Interviewer: The target is the bacterial protein PhnA: MVVKDSNGNQLNDGDSVSVIKDLSPKGAPTIKRGTKVKIRLTDNEEEVEGKVNGSMMVLRVEFLKKL

The starting antibody Fv, numbered sequentially along each chain, is: VH: QVQLVQSGAEVKKPGASVKVSCETSGYKITSAVMSWVRQAPGHGLEWMGWINPKLGKTNYAQKLQGRVTMTTDTSTSTAYMELRSLRSDDTAVYYCARAAQDSGTMYYWGQGTLVTVSS VL: DIQMTQSPSSVSASVGDRVTITCRASQGISDFLAWFQHKPGKAPKLLIYAADILESGVPSRFSGSGSGTDFTLTISSLQPEDFATYYCQQDYNDSHTFGQGTRLEIK

Designer: Every structure and outcome here comes from computational prediction, not from measurement.

Interviewer: With H: and L: marking the antibody's heavy and light chains, and target residues unprefixed, would L:F32H be a step backward?

Designer: No, a predicted step forward, and it becomes the parent for the next design. In CDR-L1, L:Phe32 lies against Asp22, Leu23 and Ser24, whereas histidine only grazes Ser24. The antibody shifts, bringing H:Ser31 and H:Ala32 to the strand carrying Met57 and Val58. The benefit may come from that repositioning.

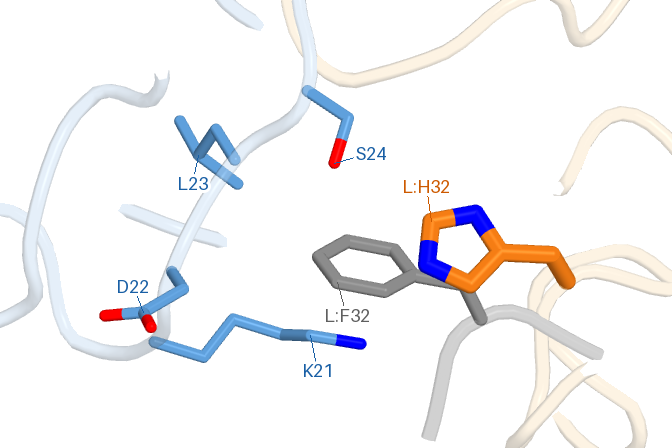
L:F32H beside Asp22, Leu23 and Ser24, with the old side chain gray, the new one orange and target residues blue. These views use one predicted model apiece and draw its polar contacts as dashes; the text goes by what most predictions agree on, which may be fewer bonds.

Interviewer: Would H:R98Y with H:G104D bind better or worse than the parent?

Designer: Far worse, by prediction. In CDR-H3, H:Tyr98 offers Glu47 a hydrogen bond in place of a salt bridge, while H:Asp104 forms a salt bridge with Lys26, which glycine hardly reached. The pose moves and the new H:Ser31 and H:Ala32 contacts disappear. Neither replacement can be blamed alone, and both are dropped.

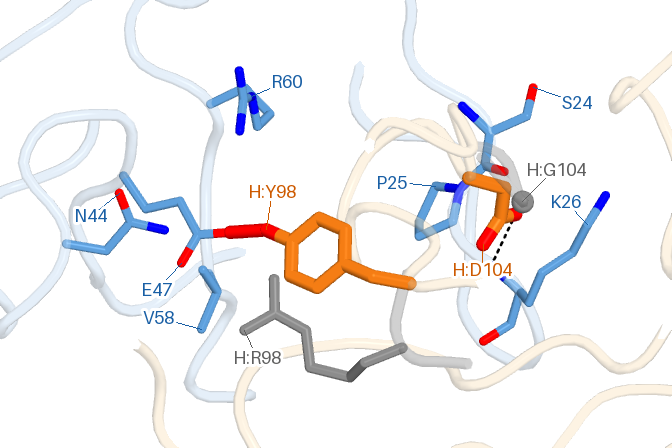
H:R98Y and H:G104D, with Lys26, Glu47 and Arg60.

Interviewer: Briefly: H:Y107F and binding?

Designer: It sharply impairs predicted binding, so the parent stays. Either ring at this CDR-H3 position rests against Arg60. Elsewhere, H:Ala32 loses Val58 and H:Gln101 loses Pro25, but the contacts do not readily explain so large a drop.

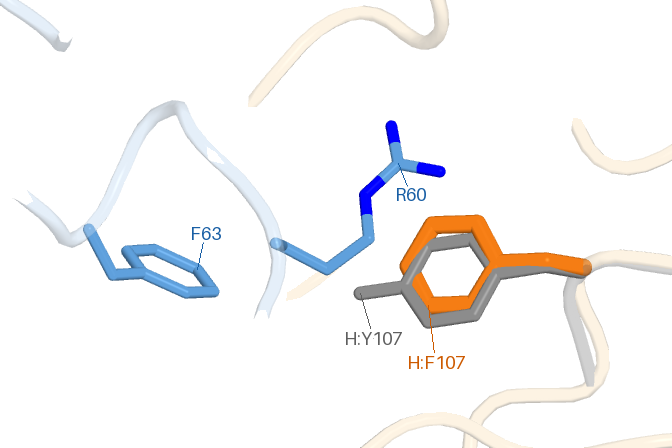
H:Y107F, with Arg60 and Phe63.

Interviewer: True or false: H:Q101D with L:D31Y changes binding very little.

Designer: False; modelled binding deteriorates greatly, and neither is kept. H:Asp101 in CDR-H3 holds on to Met57 and Val58 but loses Pro25. In CDR-L1, L:Tyr31 trades a salt bridge with Lys21 for packing there and a hydrogen bond to the Asp22 backbone. H:Ser31 and H:Ala32 also leave the strand as the pose shifts, so several causes are possible.

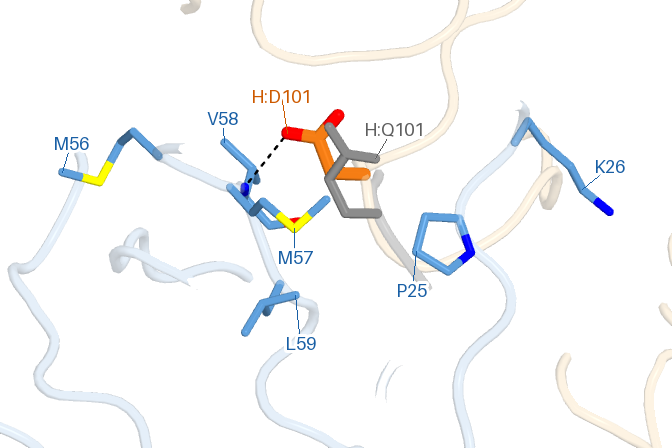
H:Q101D, with Pro25, Met57 and Val58.

Interviewer: Does the design with L:H32S and L:E55D bind less well than the parent?

Designer: Yes, far less well in the prediction, so it is set aside. L:Ser32 makes no lasting contact where histidine brushed Ser24, and H:Asp102 loses Leu23. In CDR-L2, L:Asp55 keeps the glutamate's salt bridge to Arg60 but sits near Glu46. Charge repulsion, looser packing or both could be responsible.

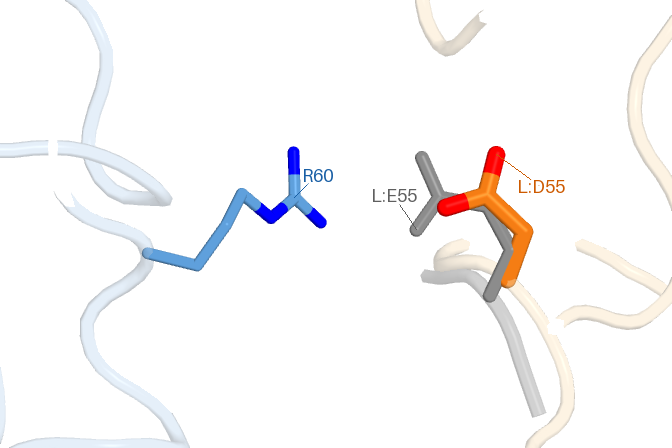
L:E55D, with Arg60.

Interviewer: How would you describe the impact of H:S31R with H:S103T?

Designer: Positive, the prediction says, and this is the new parent. In CDR-H1, H:Ser31 touched Met57 and made a backbone hydrogen bond with Val58. In a shifted pose, arginine lies against Thr42 and Val58 and forms salt bridges with Asp43 and Glu49, a good match for that acidic patch. In CDR-H3, H:Ser103 only skimmed Ser24 and Lys26; threonine, with its extra methyl, meets Phe63 and bonds to Lys26 through its backbone. Either replacement could supply the gain.

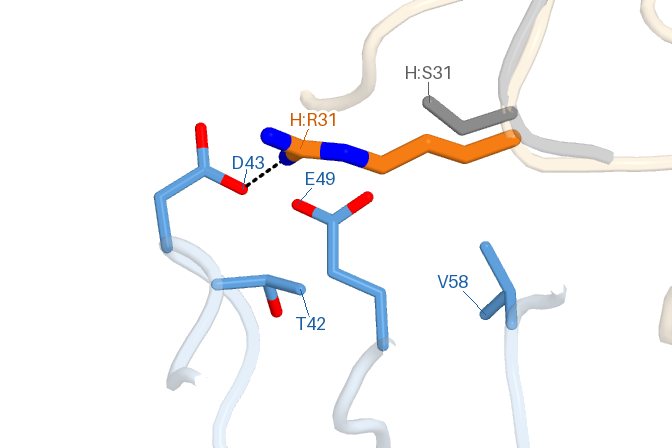
H:S31R, with the old binder laid onto the new pose beside Thr42, Asp43, Glu49 and Val58.

Interviewer: Would H:Y107F be a step backward on this parent?

Designer: No, this time it is a predicted step forward, and it is kept. Phenylalanine stays against Arg60 but gives up the hydrogen bonds tyrosine now makes to Arg60 and Glu62. H:Gln101 gains Met57 and loses a backbone bond with Lys26. The contacts give no clear reason, but the same replacement evidently can have opposite effects in different parents.

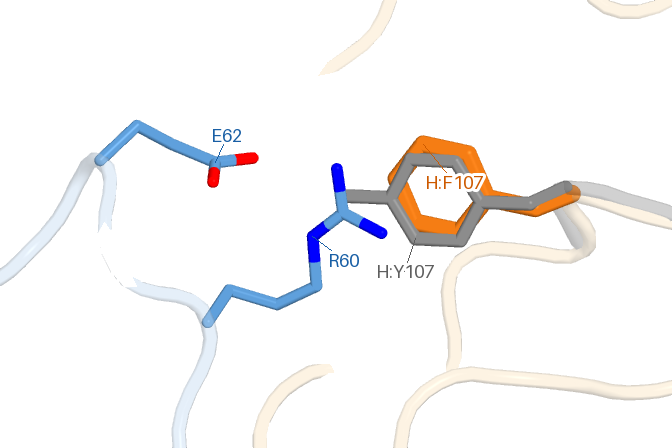
H:Y107F, with Arg60 and Glu62.

Interviewer: Would L:H96L bind better or worse than the parent?

Designer: Much worse, as modelled, so the parent stands. L:His96 in CDR-L3 both touches Lys26 and hydrogen bonds to it, while leucine can only touch it. H:Arg31 also loses its Asp43 salt bridge and approaches the like-charged Arg40, so the damage may extend beyond the replaced residue.

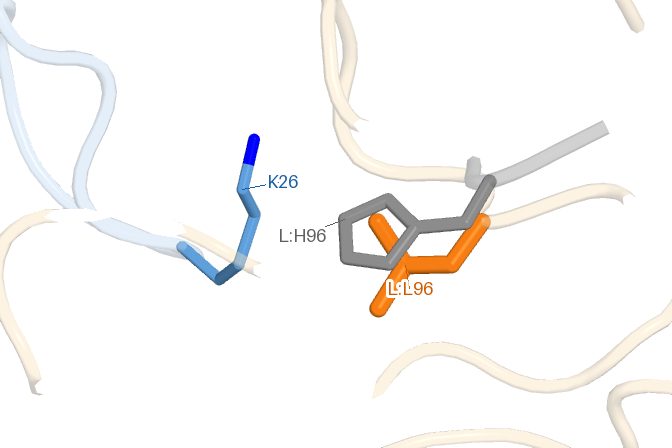
L:H96L, with Lys26.

Interviewer: Briefly: L:I53L and binding?

Designer: Essentially no predicted effect, and isoleucine stays. Both side chains at this CDR-L2 position lean on Phe63, which seems to accept either hydrophobic shape.

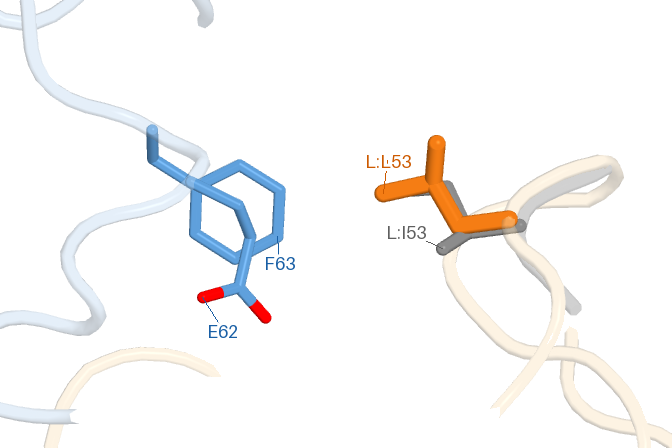
L:I53L, with Glu62 and Phe63.

Interviewer: True or false: H:F107Q changes binding very little.

Designer: False; computed binding deteriorates severely, and phenylalanine stays. Its ring lay against Arg60, but the glutamine design cannot be placed reliably on the target, so its contacts are unknown. A flexible, polar side chain is plausibly a poor substitute for a flat aromatic surface here.

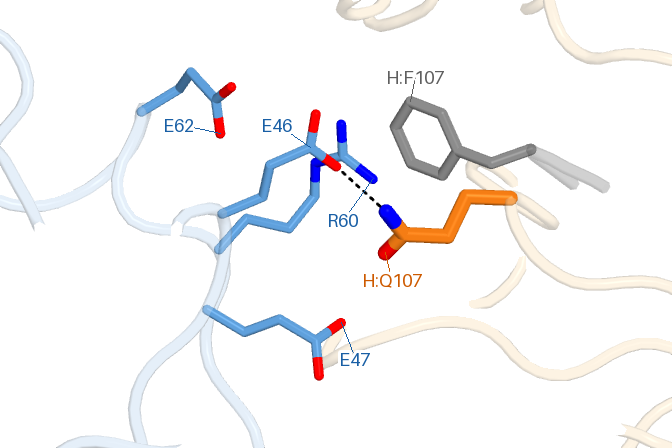
H:F107Q, with Glu46, Glu47, Arg60 and Glu62.

Interviewer: Does H:L55F with L:D91N bind less well than the parent?

Designer: No, it is expected to bind about as well, and the parent is unchanged. In CDR-H2, H:Phe55 reaches Ala28, Ser55 and Met57, where leucine touched Gly27. In CDR-L3, L:Asn91 keeps the aspartate's backbone hydrogen bond to Lys26, while L:Asp94 loses its bond to Gly27. The broader packing comes with no net gain.

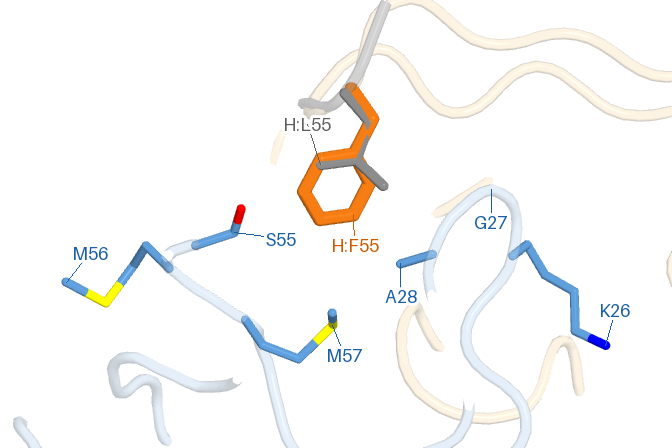
H:L55F, with Gly27, Ala28, Ser55 and Met57.

Interviewer: How would you describe the impact of H:R98K with H:F107Y?

Designer: Negligible, by prediction, so neither is carried forward. H:Lys98 scarcely reaches Glu47, losing arginine's salt bridge, while H:Tyr107 adds a hydrogen bond to its packing against Arg60. The pair cannot tell us whether each effect is small or the two offset each other.

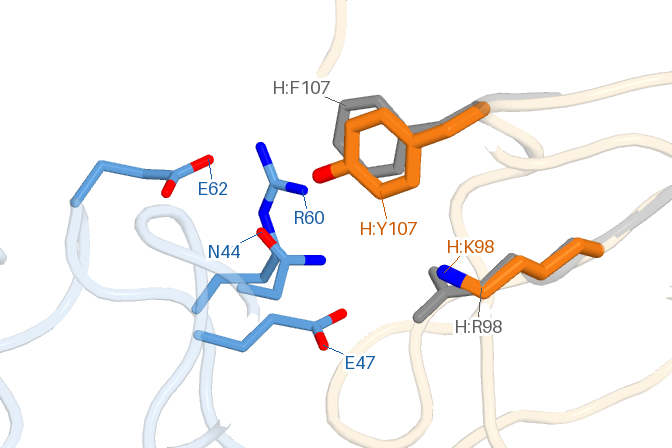
H:R98K and H:F107Y, with Glu47, Arg60 and Glu62.

Interviewer: Would L:D91L with L:H96L be a step backward?

Designer: No, a predicted step forward, and both enter the parent. L:Leu91 retains the backbone bond to Lys26, and L:Leu96 again touches that lysine without histidine's hydrogen bond. H:Thr103 gains Leu23 but loses its bond to Lys26, and H:Val33 leaves Lys26 too. Since L:H96L alone fares badly on the same parent, L:D91L makes the difference in this setting. Perhaps two leucines suit the lysine's hydrocarbon stem, whereas a leucine near an aspartate is a mismatch. L:D91L alone remains untested.

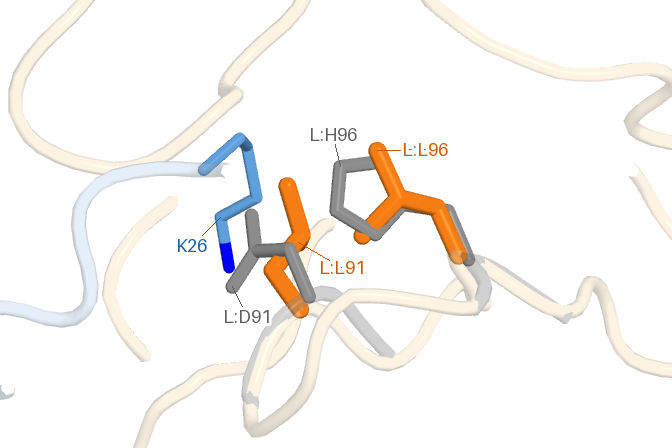
L:D91L and L:H96L, with Lys26.

Interviewer: Would L:Y92R bind better or worse than the parent?

Designer: Neither; predicted binding is about the same, and tyrosine stays. Both residues at this CDR-L3 position bond to Ser24 through their backbone. Arginine adds another hydrogen bond to it, with no evident benefit.

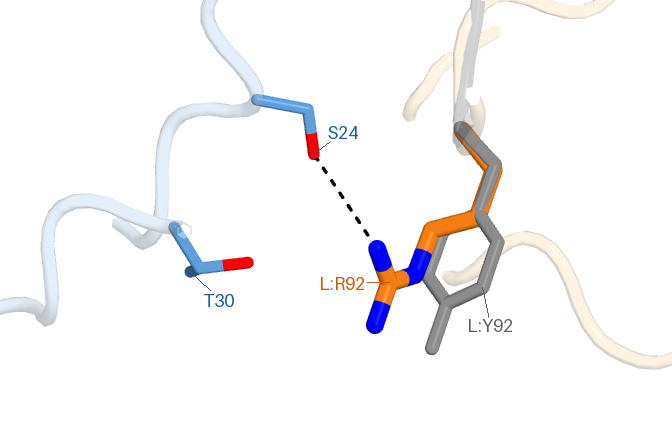
L:Y92R, with Ser24 and Thr30.

Interviewer: Briefly: L:N93S and binding?

Designer: No real effect is predicted, so asparagine stays. This CDR-L3 residue bonds to Lys26 through its backbone, which serine can do as well. The neighbouring L:Tyr92 loses its bond to Ser24, apparently at little cost.

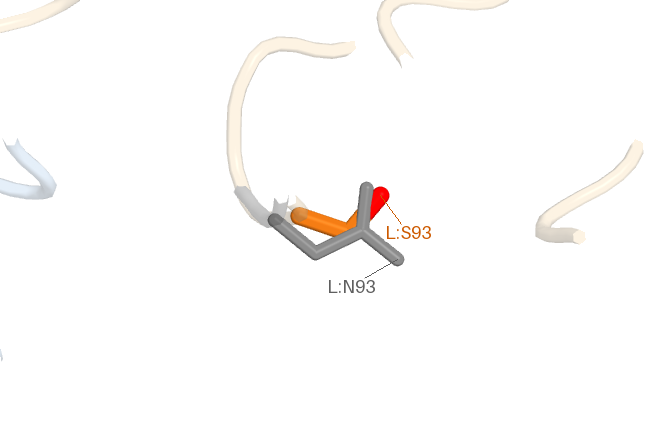
L:N93S, with no target residue near enough to be drawn.

Interviewer: Which design is best overall?

Designer: The one carrying H:S31R, H:S103T, H:Y107F, L:F32H, L:D91L and L:H96L. It is predicted to bind far better than the start, with a confidently modelled interface. Its sequence is: VH: QVQLVQSGAEVKKPGASVKVSCETSGYKITRAVMSWVRQAPGHGLEWMGWINPKLGKTNYAQKLQGRVTMTTDTSTSTAYMELRSLRSDDTAVYYCARAAQDTGTMFYWGQGTLVTVSS VL: DIQMTQSPSSVSASVGDRVTITCRASQGISDHLAWFQHKPGKAPKLLIYAADILESGVPSRFSGSGSGTDFTLTISSLQPEDFATYYCQQLYNDSLTFGQGTRLEIK

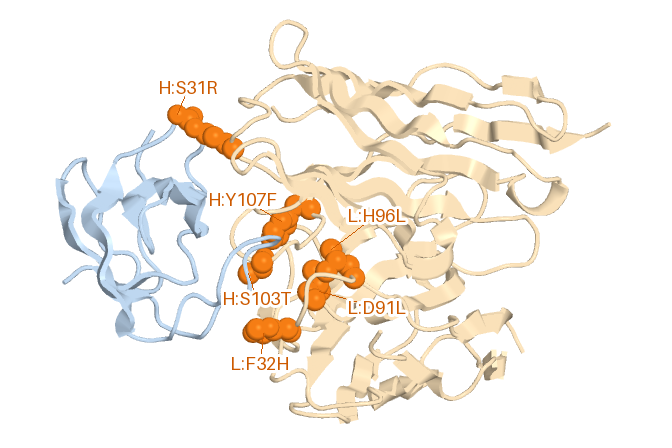
The final complex, with the target pale blue, the binder pale orange and side chains that differ from the start as orange spheres.

Interviewer: What does this target want from a binder?

Designer: The predictions favor a grip on both the Lys21 to Gly27 loop and the Met56 to Arg60 strand. CDR-L3 and CDR-H2 hold Lys26 and Gly27, often through backbone hydrogen bonds. H:Gln101 lies along the strand, and H:Asp102 links the two regions.

They also favor a ring at H:107 against Arg60, with the choice of phenylalanine or tyrosine depending on the parent. Histidine is preferred to phenylalanine at L:32, and leucines at L:91 and L:96 are favored together. So are H:Arg31, facing Asp43 and Glu49, and H:Thr103, beside Phe63. Positions L:53, L:92 and L:93 tolerate the alternatives tried.

The predictions argue against glutamine at H:107 and against L:Leu96 while L:Asp91 remains. With less certainty, because the evidence comes from paired replacements, they also discourage tyrosine at H:98 or L:31, serine at L:32, and aspartate at H:101, H:104 or L:55.